# Designing a nanobody against a Helobdella robusta SH2 domain-containing protein

The target was an SH2 domain-containing protein from Helobdella robusta.

Target sequence: MLIRWYHGPITRQEAESRLRNEREGSYLIRNSESNRLDYSLSIKSSNGCVHLKIVTNHEGRFILGQCSQPFASVPKMIQYYTLNKLPIKGAEHMSLTFPVGY

Starting nanobody, numbered sequentially along the chain: DVQLVESGGGLVHPGGSLRLSCAASGRDFFKYITGWFRQAPGKDREFVAAINNVLEITYYADSVQGRFTISRDNDKNSVYLQMNSLKPEDTAVYYCAAGDRSYDPTRPEDYDYWGRGTQVTVSS

In silico complex, binder last:
């Protein structure tokens, strides 16, 4: 019931601040700055933070960074990538390992 | 632009159950935070429950926790409030609301669209 990884409408810069001292694979979900109805995933990498927009396809399913398979919900997407490597160039060695609490 | 129509209100005895429905029109309704508020005569409108379907997060007022359940049917573009173990104190007009700014889903100010309400009366 409690979603620890959702941080609301924080900015990209605020997300980076919250991830700065976290381990690689730490992550959070936030609202997109360009559209409050959309979401972004922010992830701590070895070289800083990676930010990926979660987009909706024409069927209303969710795609991570336009590269992933479609998912029925954001939590299902998150669950999948806790067990599987991210589908993103430069981050293919990582999974969503450590949710950052809000 | 979103339009909301509530239904399912009525008269029920204490301990009974009702299911409220909120039928919505509008594009991308499934992305909105949808909530239920209620207002009894002479009282302020108070938060009851809300759902963020995209993140699968539900919120409940303490006074209804464990008795009420909010749920959503994306195919029917509808949100439901299942109300069990009803008490006379639950008597109110129930309003459906939707918004895209819910940092705090309990705040009426964060909801842009409102239905006209449906009466729920719990009485012997």
């Amino acid at each position: 019931m409690l979603i620890r990884w959702y941080h609301g409408p924080i900015t990209r810069q605020e997300a980076e601040s919250r991830l700065r001292n976290e381990r690689e694979g730490s992550y959070l979900i936030r609202n997109s700055e360009s559209n409050r109805l959309d979401y972004s995933l922010s992830i701590k990498s070895s070289n800083g933070c990676v930010h990926l927009k979660i987009v909706t396809n024409h069927e209303g399913r969710f795609i991570l960074g336009q590269c992933s398979q479609p998912f029925a919900s954001v939590p299902k997407m998150i669950q999948y990538y806790t067990l599987n490597k991210l589908p993103i160039k430069g981050a293919e060695h990582m999974s969503l390992t450590f949710p950052v609490g809000y | 632009d979103v339009q909301l129509v509530e239904s399912g209100g009525g008269l029920v005895h204490p301990g009974g159950s009702l299911r409220l429905s909120c039928a919505a029109s509008g594009r991308d309704f499934f992305k909105y935070i949808t909530g239920w508020f209620r207002q009894a005569p002479g009282k302020d409108r108070e938060f009851v429950a809300a759902i963020n379907n995209v993140l699968e997060i539900t919120y409940y007022a303490d006074s209804v926790q464990g008795r009420f359940t909010i749920s959503r049917d994306n195919d029917k573009n509808s949100v439901y409030l299942q109300m069990n173990s009803l008490k006379p104190e639950d008597t109110a007009v129930y309003y459906c609301a939707a918004g895209d700014r819910s940092y705090d889903p309990t705040r009426p100010e964060d909801y842009d669209y409102w239905g006209r309400g449906t009466q729920v009366t719990v009485s012997s």

Every structure and every effect on binding described here was a computational prediction, not a measurement.

## CDR2 and the surface around target Tyr39

The first trial combined Phe30Leu in the binder's CDR1 with Asn52Phe, Val54Met and Glu56Tyr in CDR2, and was predicted to be damaging. Originally, Phe30 lay against target Thr56 and Phe62, Asn52 hydrogen-bonded to target Tyr39, and Val54 nestled among target Tyr39, Phe62 and Val74. Glu56 made a hydrogen bond to target Ser73 and a salt bridge to Lys76. The variant could not be placed reliably. Trading polar partners for aromatic bulk may have hurt, but no single change could be blamed, and the starting sequence remained the working design.

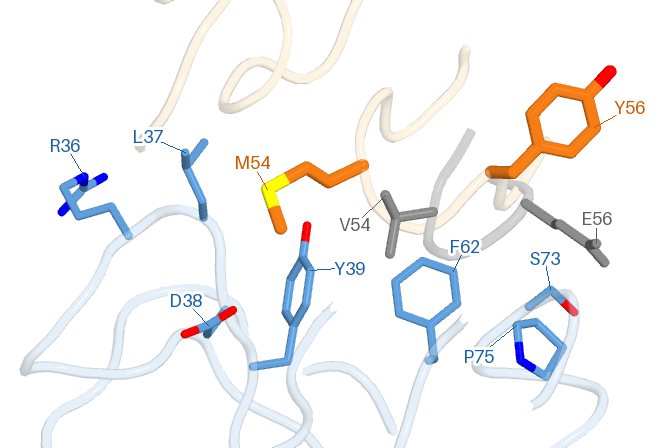
Val54Met and Glu56Tyr near target Tyr39, Phe62, Ser73 and Pro75, with old side chains in gray, new ones in orange and target residues in blue. Here and below, any dashes link polar atoms that lie close in one sampled model; a bond that most other predictions lack is treated as absent in the text.

Val54Ala in CDR2 and Arg101Asn in CDR3 were together predicted to be advantageous. Ala54 gave up valine's packing against target Val74 but kept the main-chain hydrogen bond to it, along with the contacts to Tyr39 and Phe62. Binder Arg101 had held a positive charge close to target Arg36, whereas Asn101 hydrogen-bonded to that residue. Relief of repulsion was an attractive explanation, although the trial did not separate the two changes. Both entered the working design.

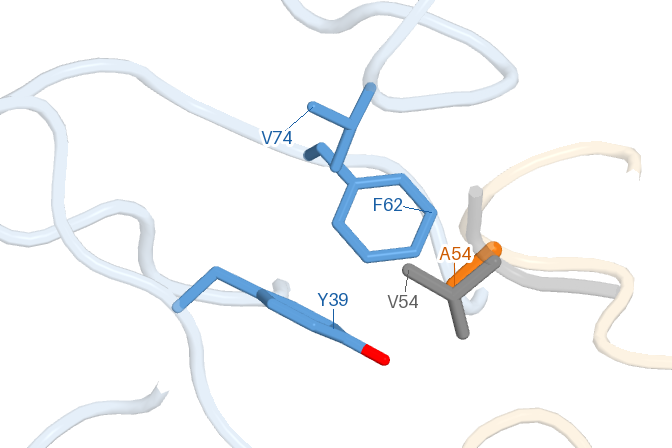
Val54Ala beside target Tyr39, Phe62 and Val74.

## The CDR2 and CDR3 contacts

The next trial made Leu55Gly and Glu56Phe in CDR2 with Ser102Val and Tyr103Leu in CDR3, a set predicted to be severely damaging. Leu55 had rested against target Tyr6, Tyr39 and Val74, while Ser102 only grazed the surface. Tyr103 had covered target Gly8 and Pro9 and hydrogen-bonded to target Tyr102. No dependable complex emerged. The set removed a hydrophobic side chain, the charge of Glu56 and an aromatic ring at once, and any of these losses could have mattered.

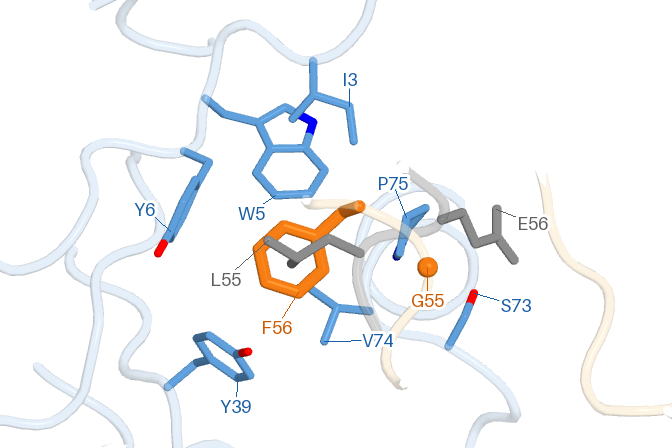
Glu56Phe and Leu55Gly with target Tyr6, Tyr39, Ser73, Val74 and Pro75.

Ala54Leu, Glu56Gln and Ile57Tyr in CDR2, with Tyr103His in CDR3, were predicted to be strongly damaging. The binder's position became uncertain, leaving only the old contacts to reason from. Leucine may have crowded the spot where Ala54 met the backbone of target Val74, and glutamine could not preserve the salt bridge to target Lys76. Ile57's contact with target Ile3 and Tyr103's with target Pro9 were also at stake. None of the changes was kept.

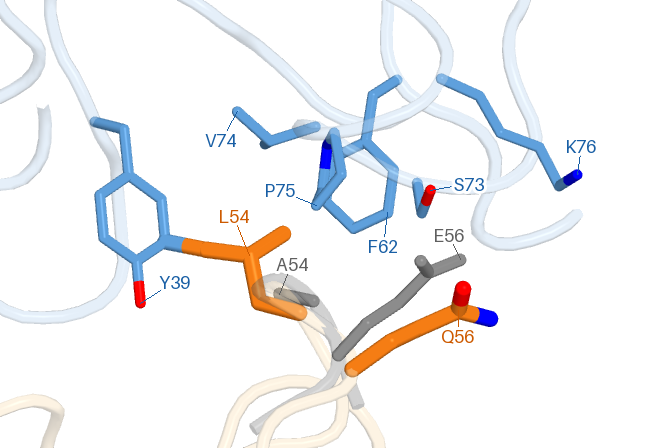
Ala54Leu and Glu56Gln near target Tyr39, Phe62, Val74 and Lys76.

On its own, Ser102Asn in CDR3 was predicted to be tolerated, with essentially no change. Serine had brushed target Tyr6, Asn31 and Tyr39, and the longer asparagine reached the backbone of target Arg36 with a hydrogen bond. Such a bond may do little more than repay the cost of displacing water. The working design kept serine.

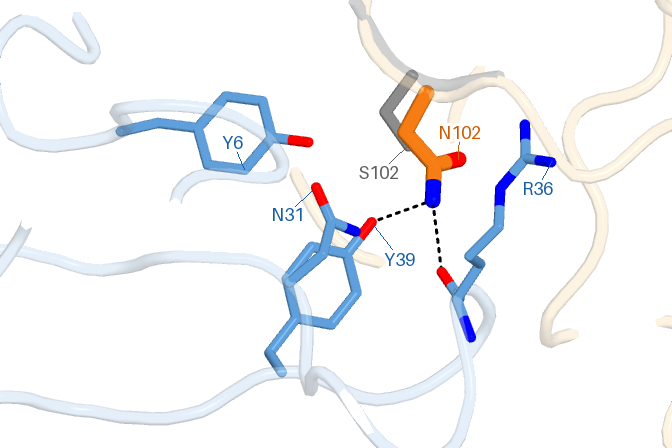
Ser102Asn among target Tyr6, Asn31, Arg36 and Tyr39.

## Position 55 in CDR2

The single change Leu55Val was predicted to be severely damaging. Where leucine had fitted against target Tyr6, Tyr39 and Val74, the valine variant found no convincing placement. Valine is also hydrophobic, but it is shorter and branches next to the backbone, so the site appeared to need reach and shape as well as nonpolar character.

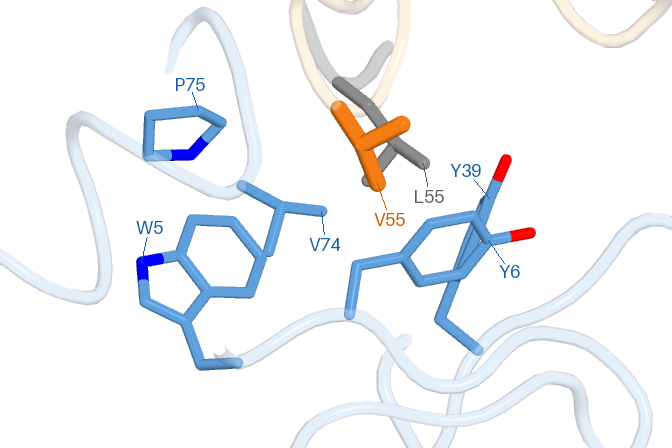
Leu55Val with target Trp5, Tyr6, Tyr39 and Val74.

Leu55Gln, again alone, was predicted to be highly damaging. Glutamine has the length that valine lacks, yet it gave no reliable complex either. Its amide was probably a poor match for the aromatic and aliphatic surfaces that leucine had covered.

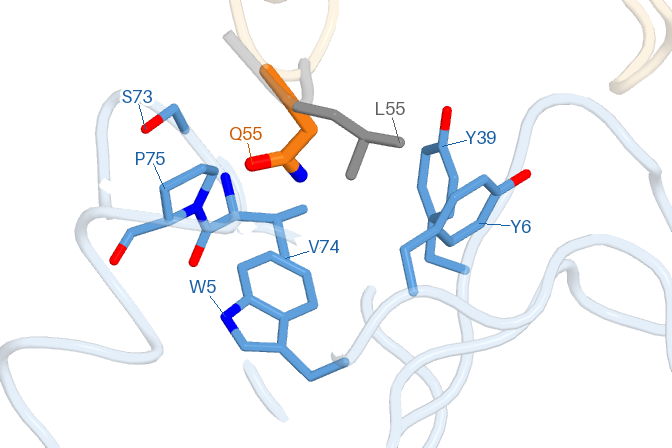
Leu55Gln, with the variant laid onto the earlier design's pose, near target Trp5, Tyr6, Tyr39 and Val74.

Pairing Leu55His with Phe30Leu in CDR1 was predicted to be strongly damaging. Phe30 had been lying against target Thr56 and Gly60, and the variant's own contacts could not be established. A rigid, polar imidazole at position 55 was a plausible cause given the two preceding trials, though losing the phenylalanine may have contributed. The working design retained Phe30 and Leu55.

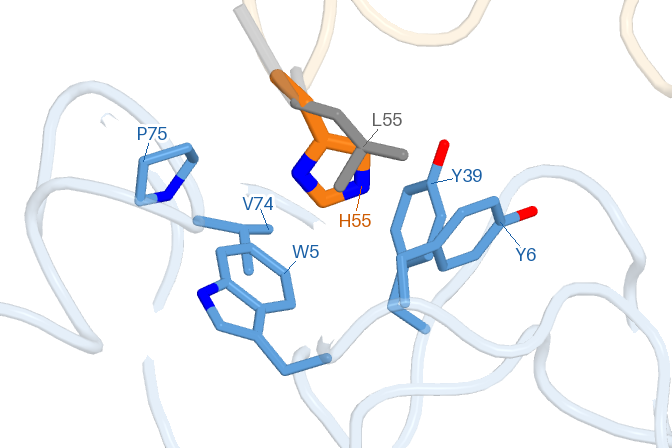
Leu55His, superimposed on the earlier design's pose, beside target Trp5, Tyr6, Tyr39 and Val74.

## Across target Tyr6, Tyr39 and the Arg36 loop

Thr34Val in CDR1, Asn52Arg in CDR2, and Asp100Tyr and Ser102Asn in CDR3 were predicted to be advantageous as a group. Asn52 had simply hydrogen-bonded to target Tyr39, whereas Arg52 both bonded to and lay against target Tyr6 and Tyr39. Arginine suits tyrosines because its long chain and flat guanidinium offer packing surface along with hydrogen-bond donors. Tyr100 kept the aspartate's contact with target Leu37 and extended onto Arg36. Val34, like the threonine before it, made no lasting contact, and Asn102 only skimmed target Asn31 and Arg36.

Elsewhere, Leu55 reached target Ile29, Ile57 reached target Tyr6, and binder Arg72 bonded to the backbone of target Ala72, while Glu56 lost its salt bridge. The broader packing at positions 52 and 100 may have accounted for the gain, but neither was tested alone. All four changes were carried forward.

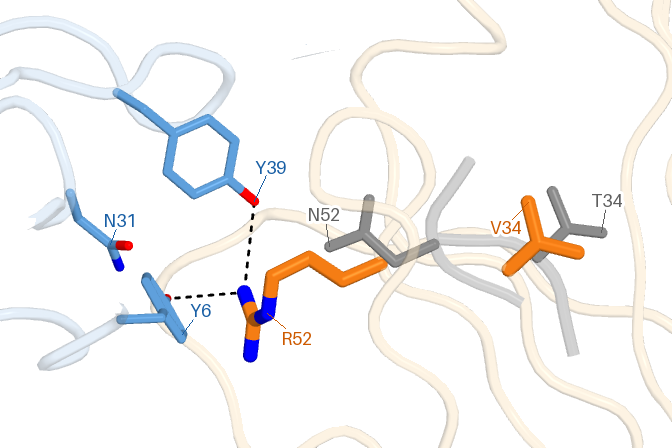
Asn52Arg and Thr34Val, shown with target Tyr6, Asn31 and Tyr39.

A trial spanning all three loops, with Tyr32Trp, Arg52Phe, Leu55Met and Asn102Thr, was predicted to be severely damaging. Tyr32 had leaned on target Leu37, and Asn102 had been marginal. Phenylalanine could not reproduce Arg52's hydrogen bonds, and flexible methionine may have fitted poorly where Leu55 now met target Trp5, Tyr6, Ile29, Tyr39 and Val74. Without a trustworthy pose these remained guesses, and the set was dropped.

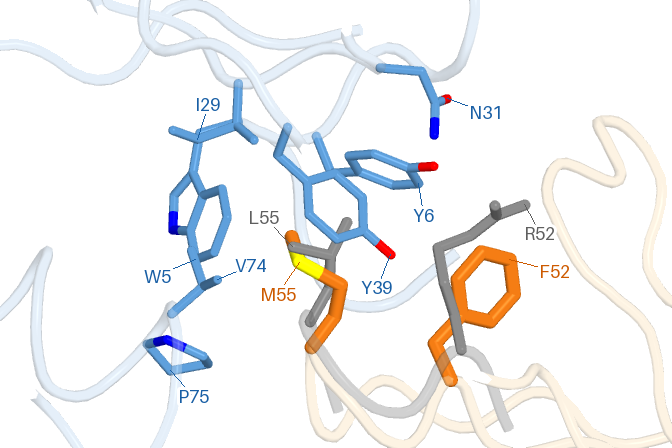
Leu55Met and Arg52Phe near target Trp5, Tyr6, Ile29, Tyr39 and Val74.

Tyr103Phe and Pro108Ala, both in CDR3, were predicted to be tolerated, leaving the design about level. In this working design Tyr103 only brushed target Arg36, while Phe103 settled against target Tyr6, Gly8, Pro9 and Tyr102. Position 108 made no consistent contact either way. The added packing may have been offset by the loss of the hydrogen bonds from Arg52 to target Tyr39 and from Arg72 to target Ala72. Neither change was adopted.

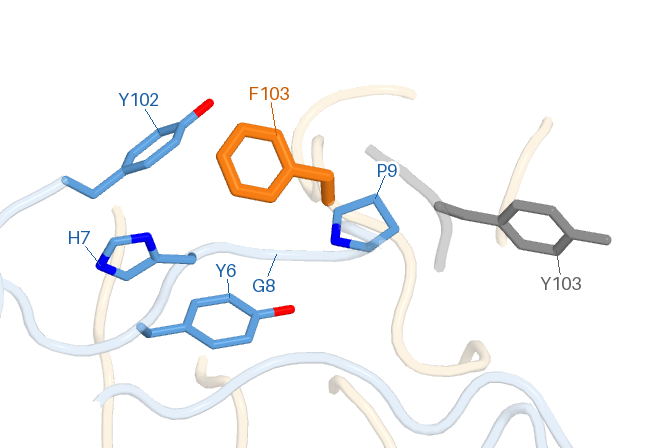
Tyr103Phe, with the old binder laid onto the new pose, beside target Tyr6, Gly8, Pro9 and Tyr102.

Lys31Ser in CDR1, Leu55Phe in CDR2, and Tyr100Trp and Tyr103Gln in CDR3 were predicted to be highly damaging. Lys31 had formed a salt bridge with target Asp38 while lying along Leu37 and Thr56, a role that short, neutral serine could not fill. Phenylalanine may have been too bulky for the leucine's site, and both CDR3 changes altered residues next to target Arg36. The variant had no well-defined binding mode to distinguish these possibilities, and the working design stood.

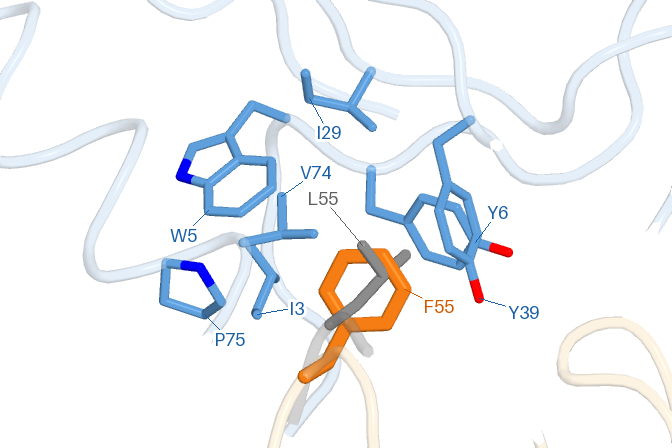
Leu55Phe among target Trp5, Tyr6, Ile29, Tyr39 and Val74.

## The CDR1 and CDR3 flanks and their neighbours

Asp110Tyr, alone in CDR3, was predicted to be damaging. Neither residue engaged the target steadily, yet Arg52 lost its hydrogen bond to target Tyr39 and Asn101 its packing against target Arg36. The effect was presumably indirect, perhaps through the conformation of CDR3. Asp110 stayed.

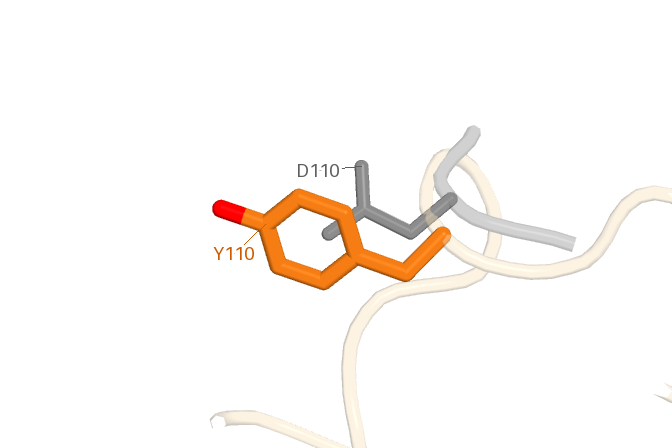
Asp110Tyr, with no target residue near enough to be drawn.

In CDR1, Tyr32Arg by itself was predicted to be advantageous. Arginine rested on target Leu37 as tyrosine had, binder Asp28 joined it there, and Arg72 lost its bond to the backbone of target Ala72. CDR1 may have seated better around Leu37, but the arginine made no salt bridge to the target, and the contacts did not fully explain the gain. Arg32 joined the working design.

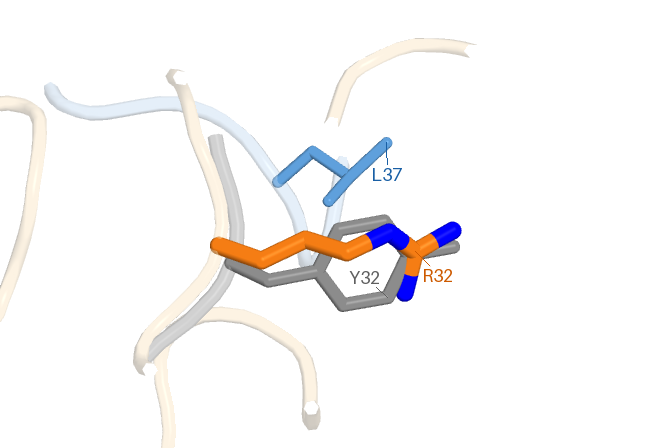
Tyr32Arg next to target Leu37.

Tyr103Phe was then tried alone and was predicted to be damaging. This time Tyr103 already lay against target Tyr6, Gly8 and Pro9, and phenylalanine held no stable contact. Arg52 let go of target Tyr39, and Lys31 lost a hydrogen bond to target Thr56. New contacts from Asn101 to target Leu37 and from Arg72 to target Ala72 apparently did not compensate. The earlier, neutral trial had carried Tyr32 and Ala108, so the value of the hydroxyl seemed to depend on the surrounding sequence. Tyr103 was retained.

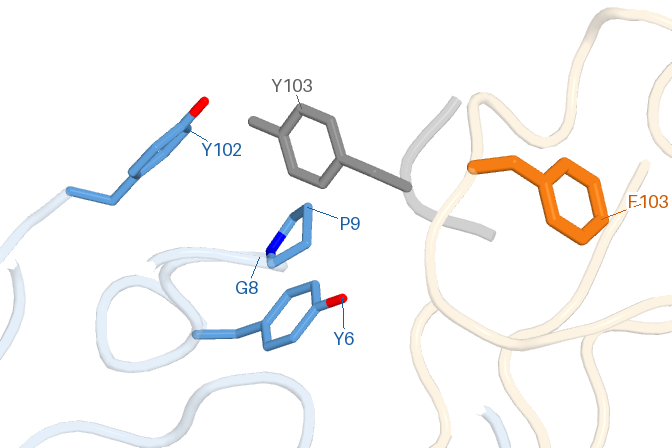
Tyr103Phe with target Tyr6, Gly8, Pro9 and Tyr102.

Three reversions, Arg52Asn and Ala54Val in CDR2 and Asn101Arg in CDR3, came with Thr58Ile in CDR2, and the combination was predicted to be severely damaging. Asn101 had been tucked against target Asn31, Arg36 and Tyr39. Its main chain hydrogen-bonded to Asn31 and Arg36, and its side chain to the backbone of target Arg36 and Asp38. Arginine probably could not fit this network and would have brought back a like charge beside Arg36. The set also gave up Arg52's hold on the target tyrosines and enlarged position 54, while Thr58 had made no persistent contact. No credible complex was obtained, the blame could not be divided, and the changes were discarded.

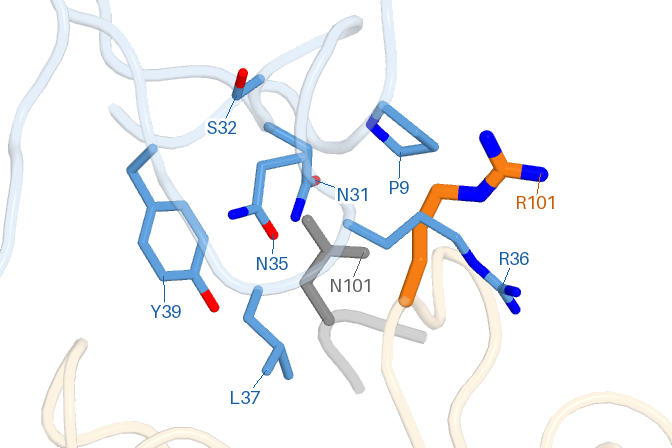
Asn101Arg near target Asn31, Arg36, Leu37 and Tyr39.

## The whole interface

The best design carried Tyr32Arg, Thr34Val, Asn52Arg, Val54Ala, Asp100Tyr, Arg101Asn and Ser102Asn. It was predicted to be far better than the starting nanobody, and its interface was modelled with confidence.

Final sequence: DVQLVESGGGLVHPGGSLRLSCAASGRDFFKRIVGWFRQAPGKDREFVAAIRNALEITYYADSVQGRFTISRDNDKNSVYLQMNSLKPEDTAVYYCAAGYNNYDPTRPEDYDYWGRGTQVTVSS

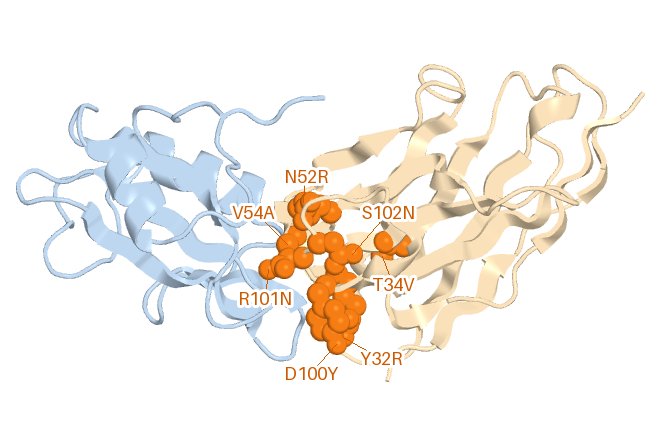
The whole final complex, with the target in pale blue, the binder in pale orange and side chains that differ from the start as orange spheres.

Most clearly, the predictions favored leucine at binder position 55, against target Trp5, Tyr6, Ile29, Tyr39 and Val74. Valine and glutamine were each severely damaging there, as was every combination that replaced it. Beside it, they favored arginine at 52 across the target tyrosines and a small residue at 54, where the two backbones met. Along the target's Arg36 loop, they favored an aromatic residue at 100 and a compact, neutral amide at 101. These four preferences all came from grouped changes, whereas arginine at 32, on target Leu37, was supported by a single change, as were keeping Tyr103 and the noncontacting Asp110.

The best model also retained Phe30 against target Thr56 and Phe62, Lys31 paired with target Asp38, Glu56 bonded to target Ser73, and Ile57 on target Ile3 and Tyr6, though none was tested in isolation. The predictions argued against altering the shape or polarity of Leu55 and, more tentatively, against bulk at 54, phenylalanine at 52, and a positive charge at 101 beside target Arg36.